The target is methylated-DNA--[protein]-cysteine S-methyltransferase from Lactobacillus.

Target sequence: MMLRGGEAGLVSAEFVAEAEGAASSNRQRDLPRPLKEATAWLEAYFEGRELQRPKLHASGTAFQIAVWDQLLQVPYGQTVTYQDLADRLHTAPRAIGGAVGRNPLALFIPCHRVVGSRGQLTGYAWGLERKQWLLDHERSALVIL

Starting minibinder sequence: QFSLSSSSLIPLEELKEEVKKLAEGMSPKQRKRVEKNFEDVVKAYERYTEDGLFDFEDFEFAIAYDLAEEEEEQ

The two are predicted to dock like this:
Amino acid sequence: MMLRGGEAGLVSAEFVAEAEGAASSNRQRDLPRPLKEATAWLEAYFEGRELQRPKLHASGTAFQIAVWDQLLQVPYGQTVTYQDLADRLHTAPRAIGGAVGRNPLALFIPCHRVVGSRGQLTGYAWGLERKQWLLDHERSALVIL
Amino acid sequence: QFSLSSSSLIPLEELKEEVKKLAEGMSPKQRKRVEKNFEDVVKAYERYTEDGLFDFEDFEFAIAYDLAEEEEEQ
């Protein structure tokens, strides 16, 4: 995963093709605090633990921000529907779908937790196989007693 | 924390023109669907306008979502 940001916060988080080797990934020792926290958060997330989210600093339209704020409230291991979000924001599912797909911060804004009314995945900016894997990952973490 | 994008707000008449330009790169079937659904998309954003101005980015992505959903419906 590629992270971008500065002292103001994390600006983007994207899934990328597997690096050809660890050496191609350049981790600077003087990373801004939000990037250090984001890296730690990701490591914990994939281990089934959820840390406090790093400071976010992404930009969008007023509508996109309203949708992303709703997404931040969807708990780990749970889902909401496009229609649920549309009802909450007094809009339509197609507008929700547009804003969800524009999410600049994979995992940190949990757009993978938005599904169709019958549980169908419908879309994900980084592919449906990855969306399914993320949902299964979160559910498996909650099953452990 | 989220920040508003700068310089995206346009009046309805300019929005119509930008959507028309976007549709020129589409198939006839896609253009027809975009034209058919334009007013419903405008209504979906009514509560998010500022002084009657719309954000074209919202429309661009909503249109893309709607077209992708149509292909899924056969």

None of these binders has been made or assayed; all structures and outcomes are predictions.

The first mutant of the binder has alanine in place of both Arg47, a loop residue resting on target His90, and Phe61, which lies in the third helix against target Gly98 and Arg102. The modelled interface improves, and this becomes the parent sequence. Ala47 makes no lasting contact, while Ala61 keeps both neighbours. A methyl group may suit that close approach better than a ring, though either mutation could be responsible.

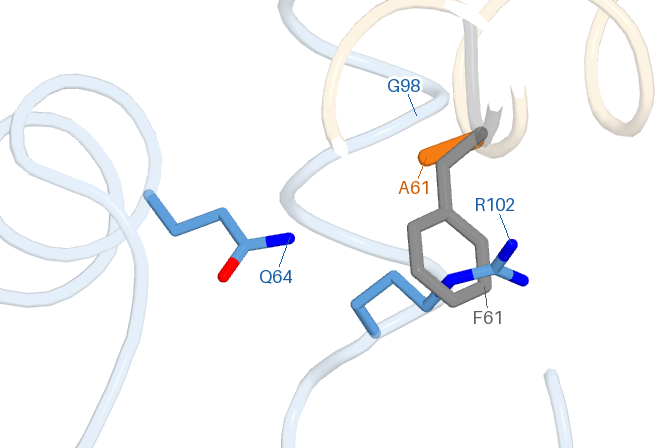
Alanine in place of Phe61 near target Gln64, Gly98 and Arg102, with the old side chain gray, the new one orange and target residues blue. Only one of the repeated predictions is pictured each time, with dashes for its possible hydrogen bonds; the discussion ignores those that don't recur across predictions.

Next comes alanine in place of Tyr48, a loop residue that touches target Phe63 and hydrogen-bonds to the backbone of target Leu89. The modelled interface is essentially unchanged, and the parent sequence stays. Both contacts vanish, but small gains at binder Leu4 and Ser5 may compensate.

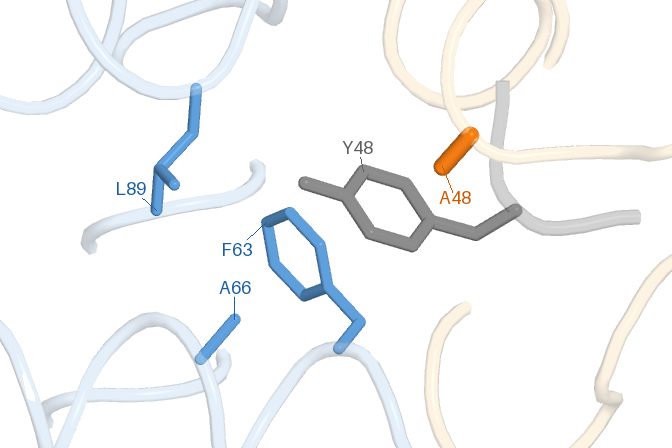
Alanine in place of Tyr48, with target Phe63, Ala66 and Leu89.

Valine in place of Leu4 shortens a side chain on the binder's strand that meets target Ala62. This leaves the modelled interface much as it was, and leucine is retained. Valine only grazes target Gly60, Ala62 and Ile65, suggesting that close packing here contributes little.

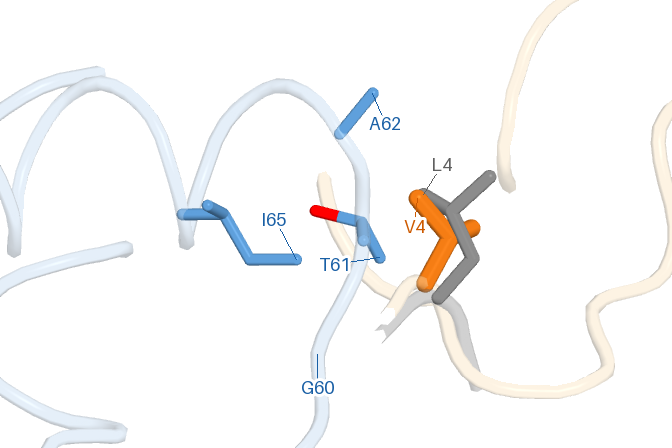
Valine in place of Leu4, with target Gly60, Ala62 and Ile65.

A double mutant puts proline in place of Ser3, whose backbone pairs with target Ala58 and Gly60, and histidine in place of Ala61, beside target Gly98 and Arg102. The modelled interface deteriorates, so neither is kept. Proline, lacking an amide hydrogen, loses the bond to Ala58, while histidine adds one to Arg102. Interrupted strand pairing, renewed bulk at position 61, or both may be the cause.

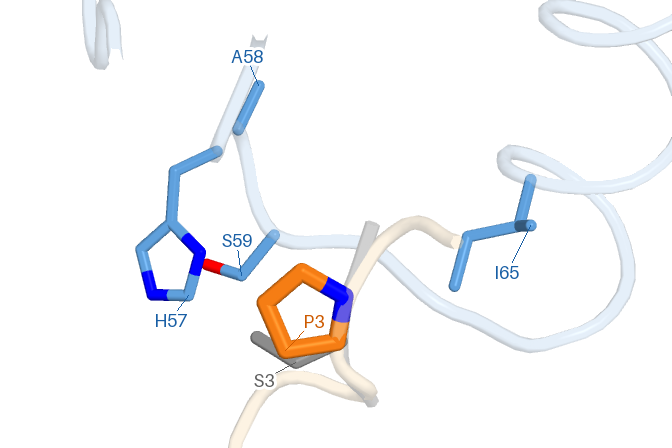
Proline in place of Ser3, with target His57, Ala58 and Ser59.

Methionine in place of Phe2 alters a strand residue nestled among target Ala58, Ile65, Trp68, Asp69, Leu72 and Ile109. The modelled interface holds about level, and phenylalanine stays. Methionine loses Asp69 and Leu72 but reaches the others, so a flexible hydrophobic chain seems an adequate substitute.

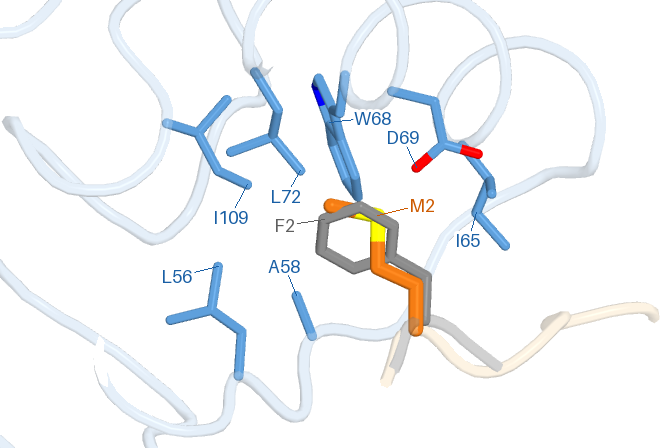
Methionine in place of Phe2, with target Ile65, Trp68, Leu72 and Ile109.

Four mutations then arrive together: lysine in place of Gln1, histidine in place of Tyr45, aspartate in place of Glu57 and lysine in place of Glu69. In the parent sequence, Gln1 pairs with the backbone of target Ala58, Tyr45 lies against target Phe63 and Ala95, Glu57 touches target Thr61, and Glu69 brushes target Thr122. Together they improve the modelled interface, and all are carried forward. Lys1 adds a salt bridge to target Asp69, contact with target Leu72 and a backbone bond to target His57. Asp57 hydrogen-bonds to target Gln64 and forms a salt bridge with target Arg102. His45 keeps the tyrosine's partners, and Lys69 settles against Thr122. Better charge pairing is a plausible reason, although no single mutation can be credited.

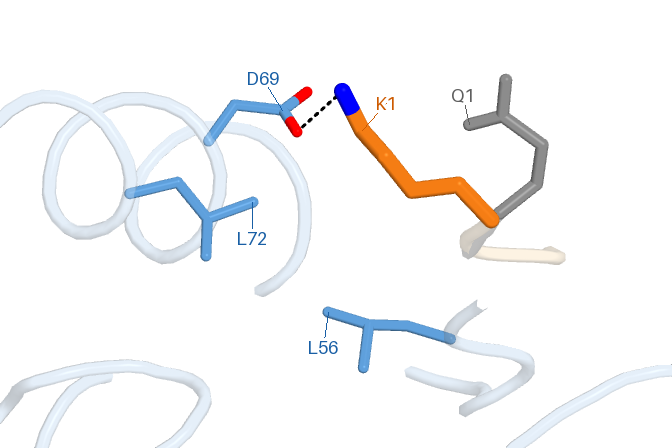
Lysine in place of Gln1, with target Leu56, Asp69 and Leu72.

Histidine in place of Ala61 is now tried alone, again facing target Gly98 and Arg102. With it the modelled interface deteriorates, so alanine remains. Histidine touches the same pair, but a salt bridge from binder Glu60 to target Arg102 disappears. The ring probably crowds a spot better suited to a small residue.

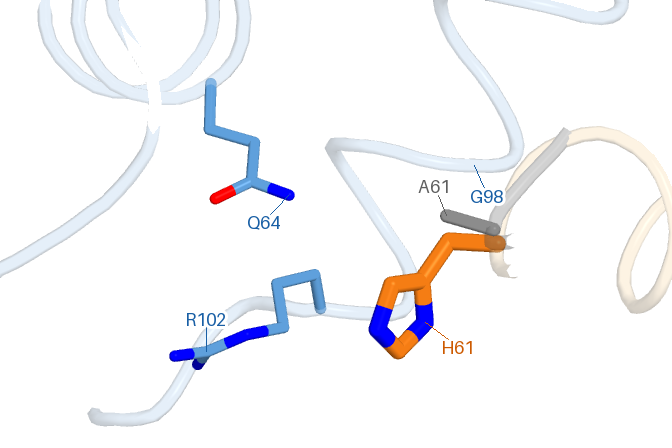
Histidine in place of Ala61, with target Gln64, Gly98 and Arg102.

Another mutant combines proline in place of Ser3, the backbone partner of target Ala58 and Gly60, with alanine in place of Asn37, which meets target Arg94 from the second helix. The modelled interface deteriorates sharply, and both are dropped. Position 3 loses both backbone bonds, and Ala37 scarcely reaches Arg94. The bonds from binder Lys1 to target Ala58 and from binder Ala44 to target Thr91 also go. Loosening two separate parts of the interface at once may explain the size of the loss.

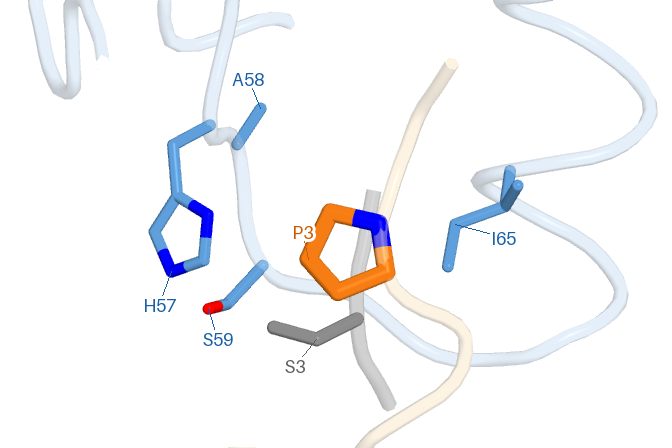
Proline in place of Ser3, beside target His57, Ala58, Ser59 and Ile65.

Proline in place of Ser3 and histidine in place of Ala61 return together in the current parent sequence, where serine still pairs with target Ala58 and Gly60 and alanine meets target Gly98 and Arg102. Again the modelled interface deteriorates, and the pair is discarded. Target Ala58 loses its backbone bonds to binder positions 1 and 3, and binder Glu60 loses its salt bridge. Since histidine alone is unfavourable, the proline's share remains uncertain.

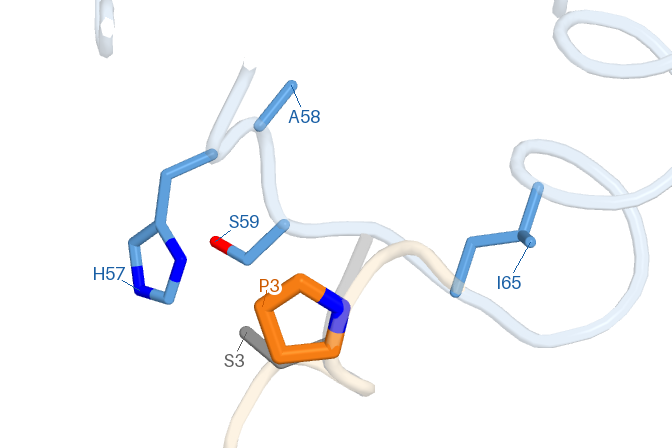
Proline in place of Ser3, shown against target His57, Ala58 and Ser59.

The next mutant has alanine in place of Asp55, a loop residue against target Thr61, and leucine in place of Glu70, which has no stable target contact. Here the modelled interface improves, and both enter the parent sequence. Ala55 still touches Thr61, Leu70 stays out of contact, and binder Asp66 gains packing against target Arg94. The contacts offer no clear explanation; removing two charges from a very acidic stretch might ease repulsion within the binder.

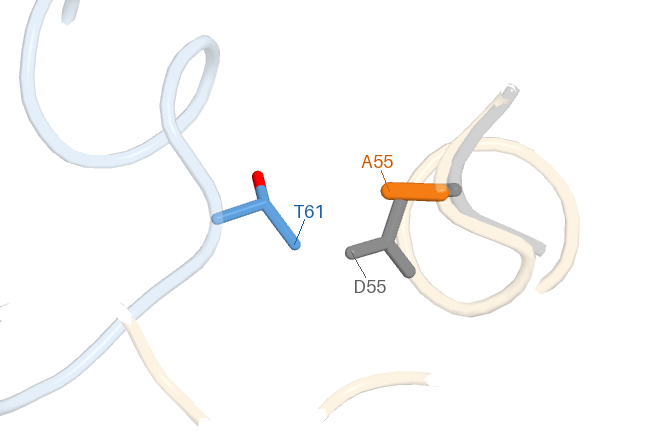
Alanine in place of Asp55, with target Thr61.

Isoleucine goes in place of both Tyr48, which touches target Phe63 and Ala66 and bonds to target Leu89, and Glu60, here only skimming target Arg102. A large deterioration of the modelled interface follows, and neither is retained. Ile48 keeps only Phe63, and Ile60 remains at the fringe of Arg102. Because alanine at position 48 was tolerated earlier, losing tyrosine is unlikely to be the whole cause. A branched residue in the loop, or the missing negative charge near Arg102, may matter more.

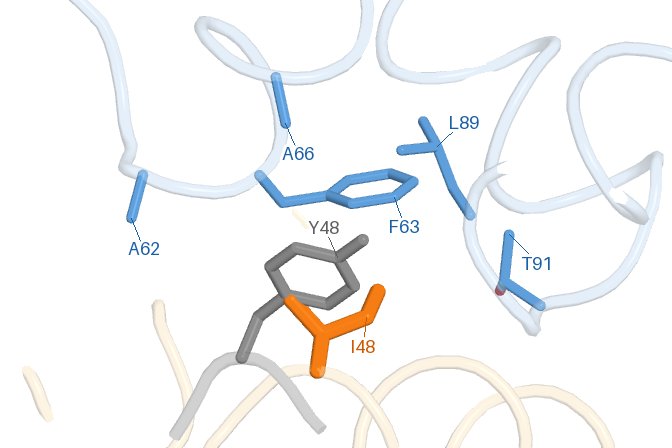
Isoleucine in place of Tyr48, with target Phe63, Ala66 and Leu89.

In the third helix, methionine in place of Asp58 accompanies phenylalanine in place of Tyr65. The aspartate hydrogen-bonds to target Thr61 and touches target Phe63, while the tyrosine rests on target Arg94 and Gly97. The modelled interface deteriorates greatly, leaving the parent sequence in place. Met58 preserves the packing but loses the hydrogen bond, and binder Tyr48 loses its bond to target Leu89. Phe65 additionally reaches target Tyr82 and Thr122. The lost polar bonds may outweigh the added packing, though the two mutations are not separated.

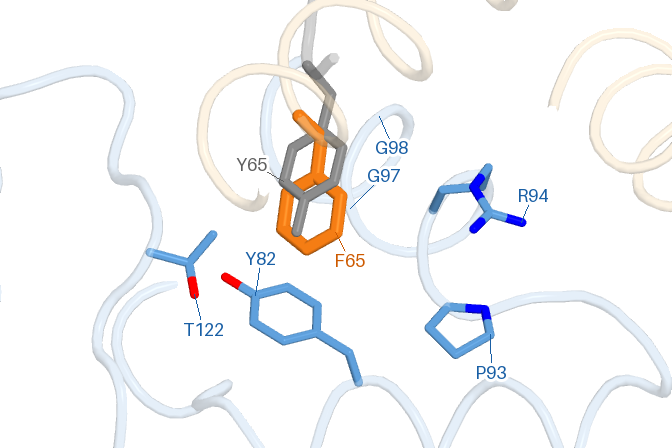
Phenylalanine in place of Tyr65, with target Tyr82, Arg94, Gly97 and Thr122.

Phenylalanine in place of Asp58 changes that same partner of target Thr61 and Phe63 on its own. The deterioration of the modelled interface is severe, and aspartate stays. The binder can no longer be placed reliably, so new contacts cannot be read. As with methionine, a larger nonpolar group seems a poor replacement for a short hydrogen-bond acceptor.

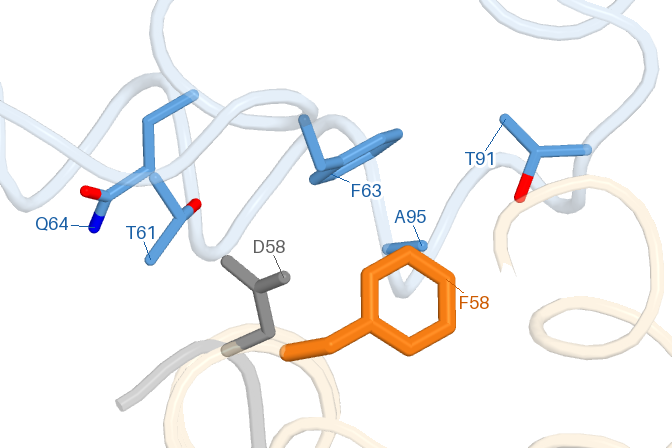
Phenylalanine in place of Asp58, with target Thr61, Phe63 and Gln64.

A further mutant carries tyrosine in place of Lys1, isoleucine in place of Leu4, asparagine in place of Ser5 and tryptophan in place of Asp66. Lys1 and Asp66 form salt bridges with target Asp69 and Arg94 respectively, Leu4 touches target Ala62, and Ser5 lies along target Ser59 and Gly60. The modelled interface deteriorates steeply, and all four are set aside. The predicted arrangement is too uncertain to assign contacts. Removing the charges behind two salt bridges is one possible cause.

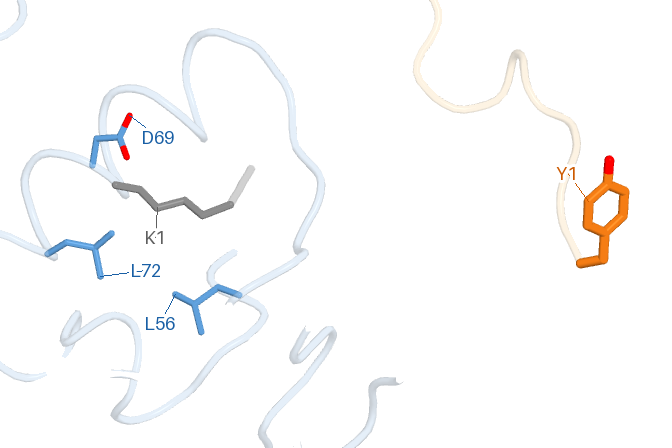
Tyrosine in place of Lys1, overlaid on the parent's pose, with target Leu56, Asp69 and Leu72.

Leucine in place of Val41 lengthens a side chain in the second helix that leans on target Arg94. This single mutation improves the modelled interface and is kept. Leucine has the same partner, and binder Tyr65 gains contact with target Tyr82. It may fit the arginine's aliphatic stem more closely, and it generally favours helices more than valine does.

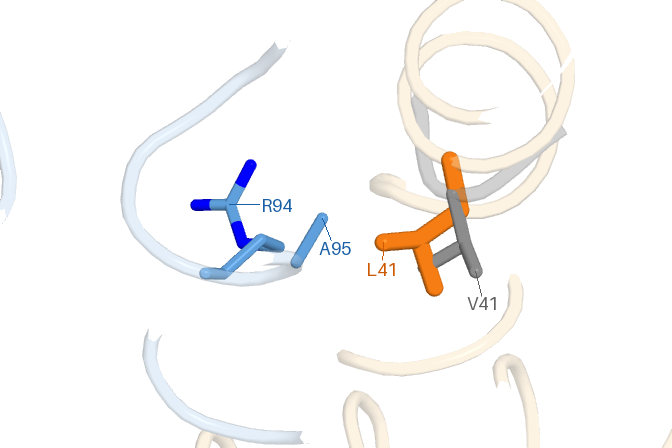
Leucine in place of Val41, with target Arg94 and Ala95.

Tyrosine in place of Leu41, against target Arg94, is paired with glutamine in place of the binder's Ala62, which lightly touches target Arg94, Ala95 and Gly98. The modelled interface deteriorates, and neither is adopted. Gln62 packs against Arg94 and Ala95, but Tyr41 has no persistent contact, and binder Tyr65 leaves target Tyr82. Two larger side chains may be more than the space around Arg94 accommodates.

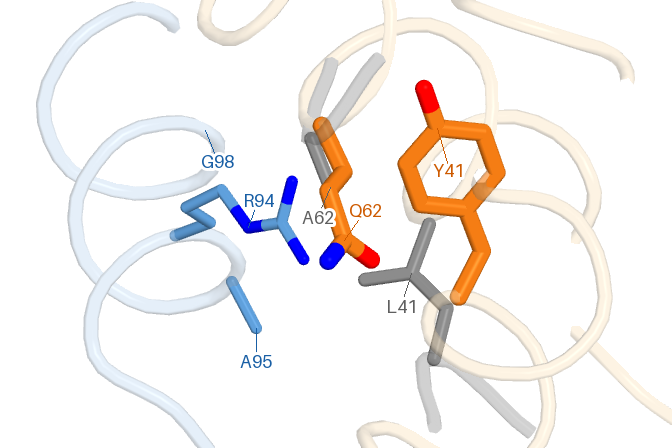
Tyrosine in place of Leu41 and glutamine in place of Ala62, with target Arg94, Ala95 and Gly98.

The best design is therefore the mutant that introduces Leu41, and its modelled interface is greatly improved over the start and confidently predicted. It also carries Lys1, His45, Ala47, Ala55, Asp57, Ala61, Lys69 and Leu70.

Final sequence: KFSLSSSSLIPLEELKEEVKKLAEGMSPKQRKRVEKNFEDLVKAHEAYTEDGLFAFDDFEAAIAYDLAKLEEEQ

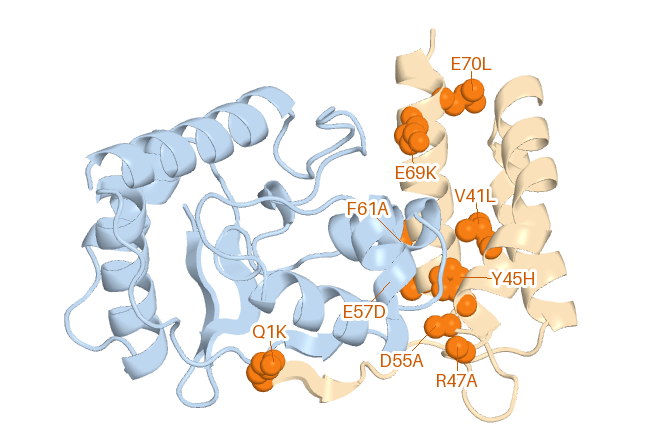
The final complex, with the target pale blue, the binder pale orange and side chains that differ from the start as orange spheres.

For this target, the predictions favour a binder whose positions 1, 3 and 5 pair their backbones with target Ala58 and Gly60. Position 2 calls for a sizeable hydrophobic residue, phenylalanine or methionine, against target Ile65, Trp68 and Ile109, and lysine at position 1 complements target Asp69. On the helices, they favour aspartate at 58 to bond with target Thr61, a small residue at 61 over target Gly98, and leucine at 41 against target Arg94. Acidic residues at 57, 60 and 66 match target Arg102 and Arg94, although their separate contributions are untested. The predictions argue against large nonpolar residues at 58 and histidine at 61. Less certainly, since these appear only in combinations, they also discourage proline at 3, isoleucine at 48 and 60, added bulk at 41 and 62, and removal of the charges that form salt bridges with the target.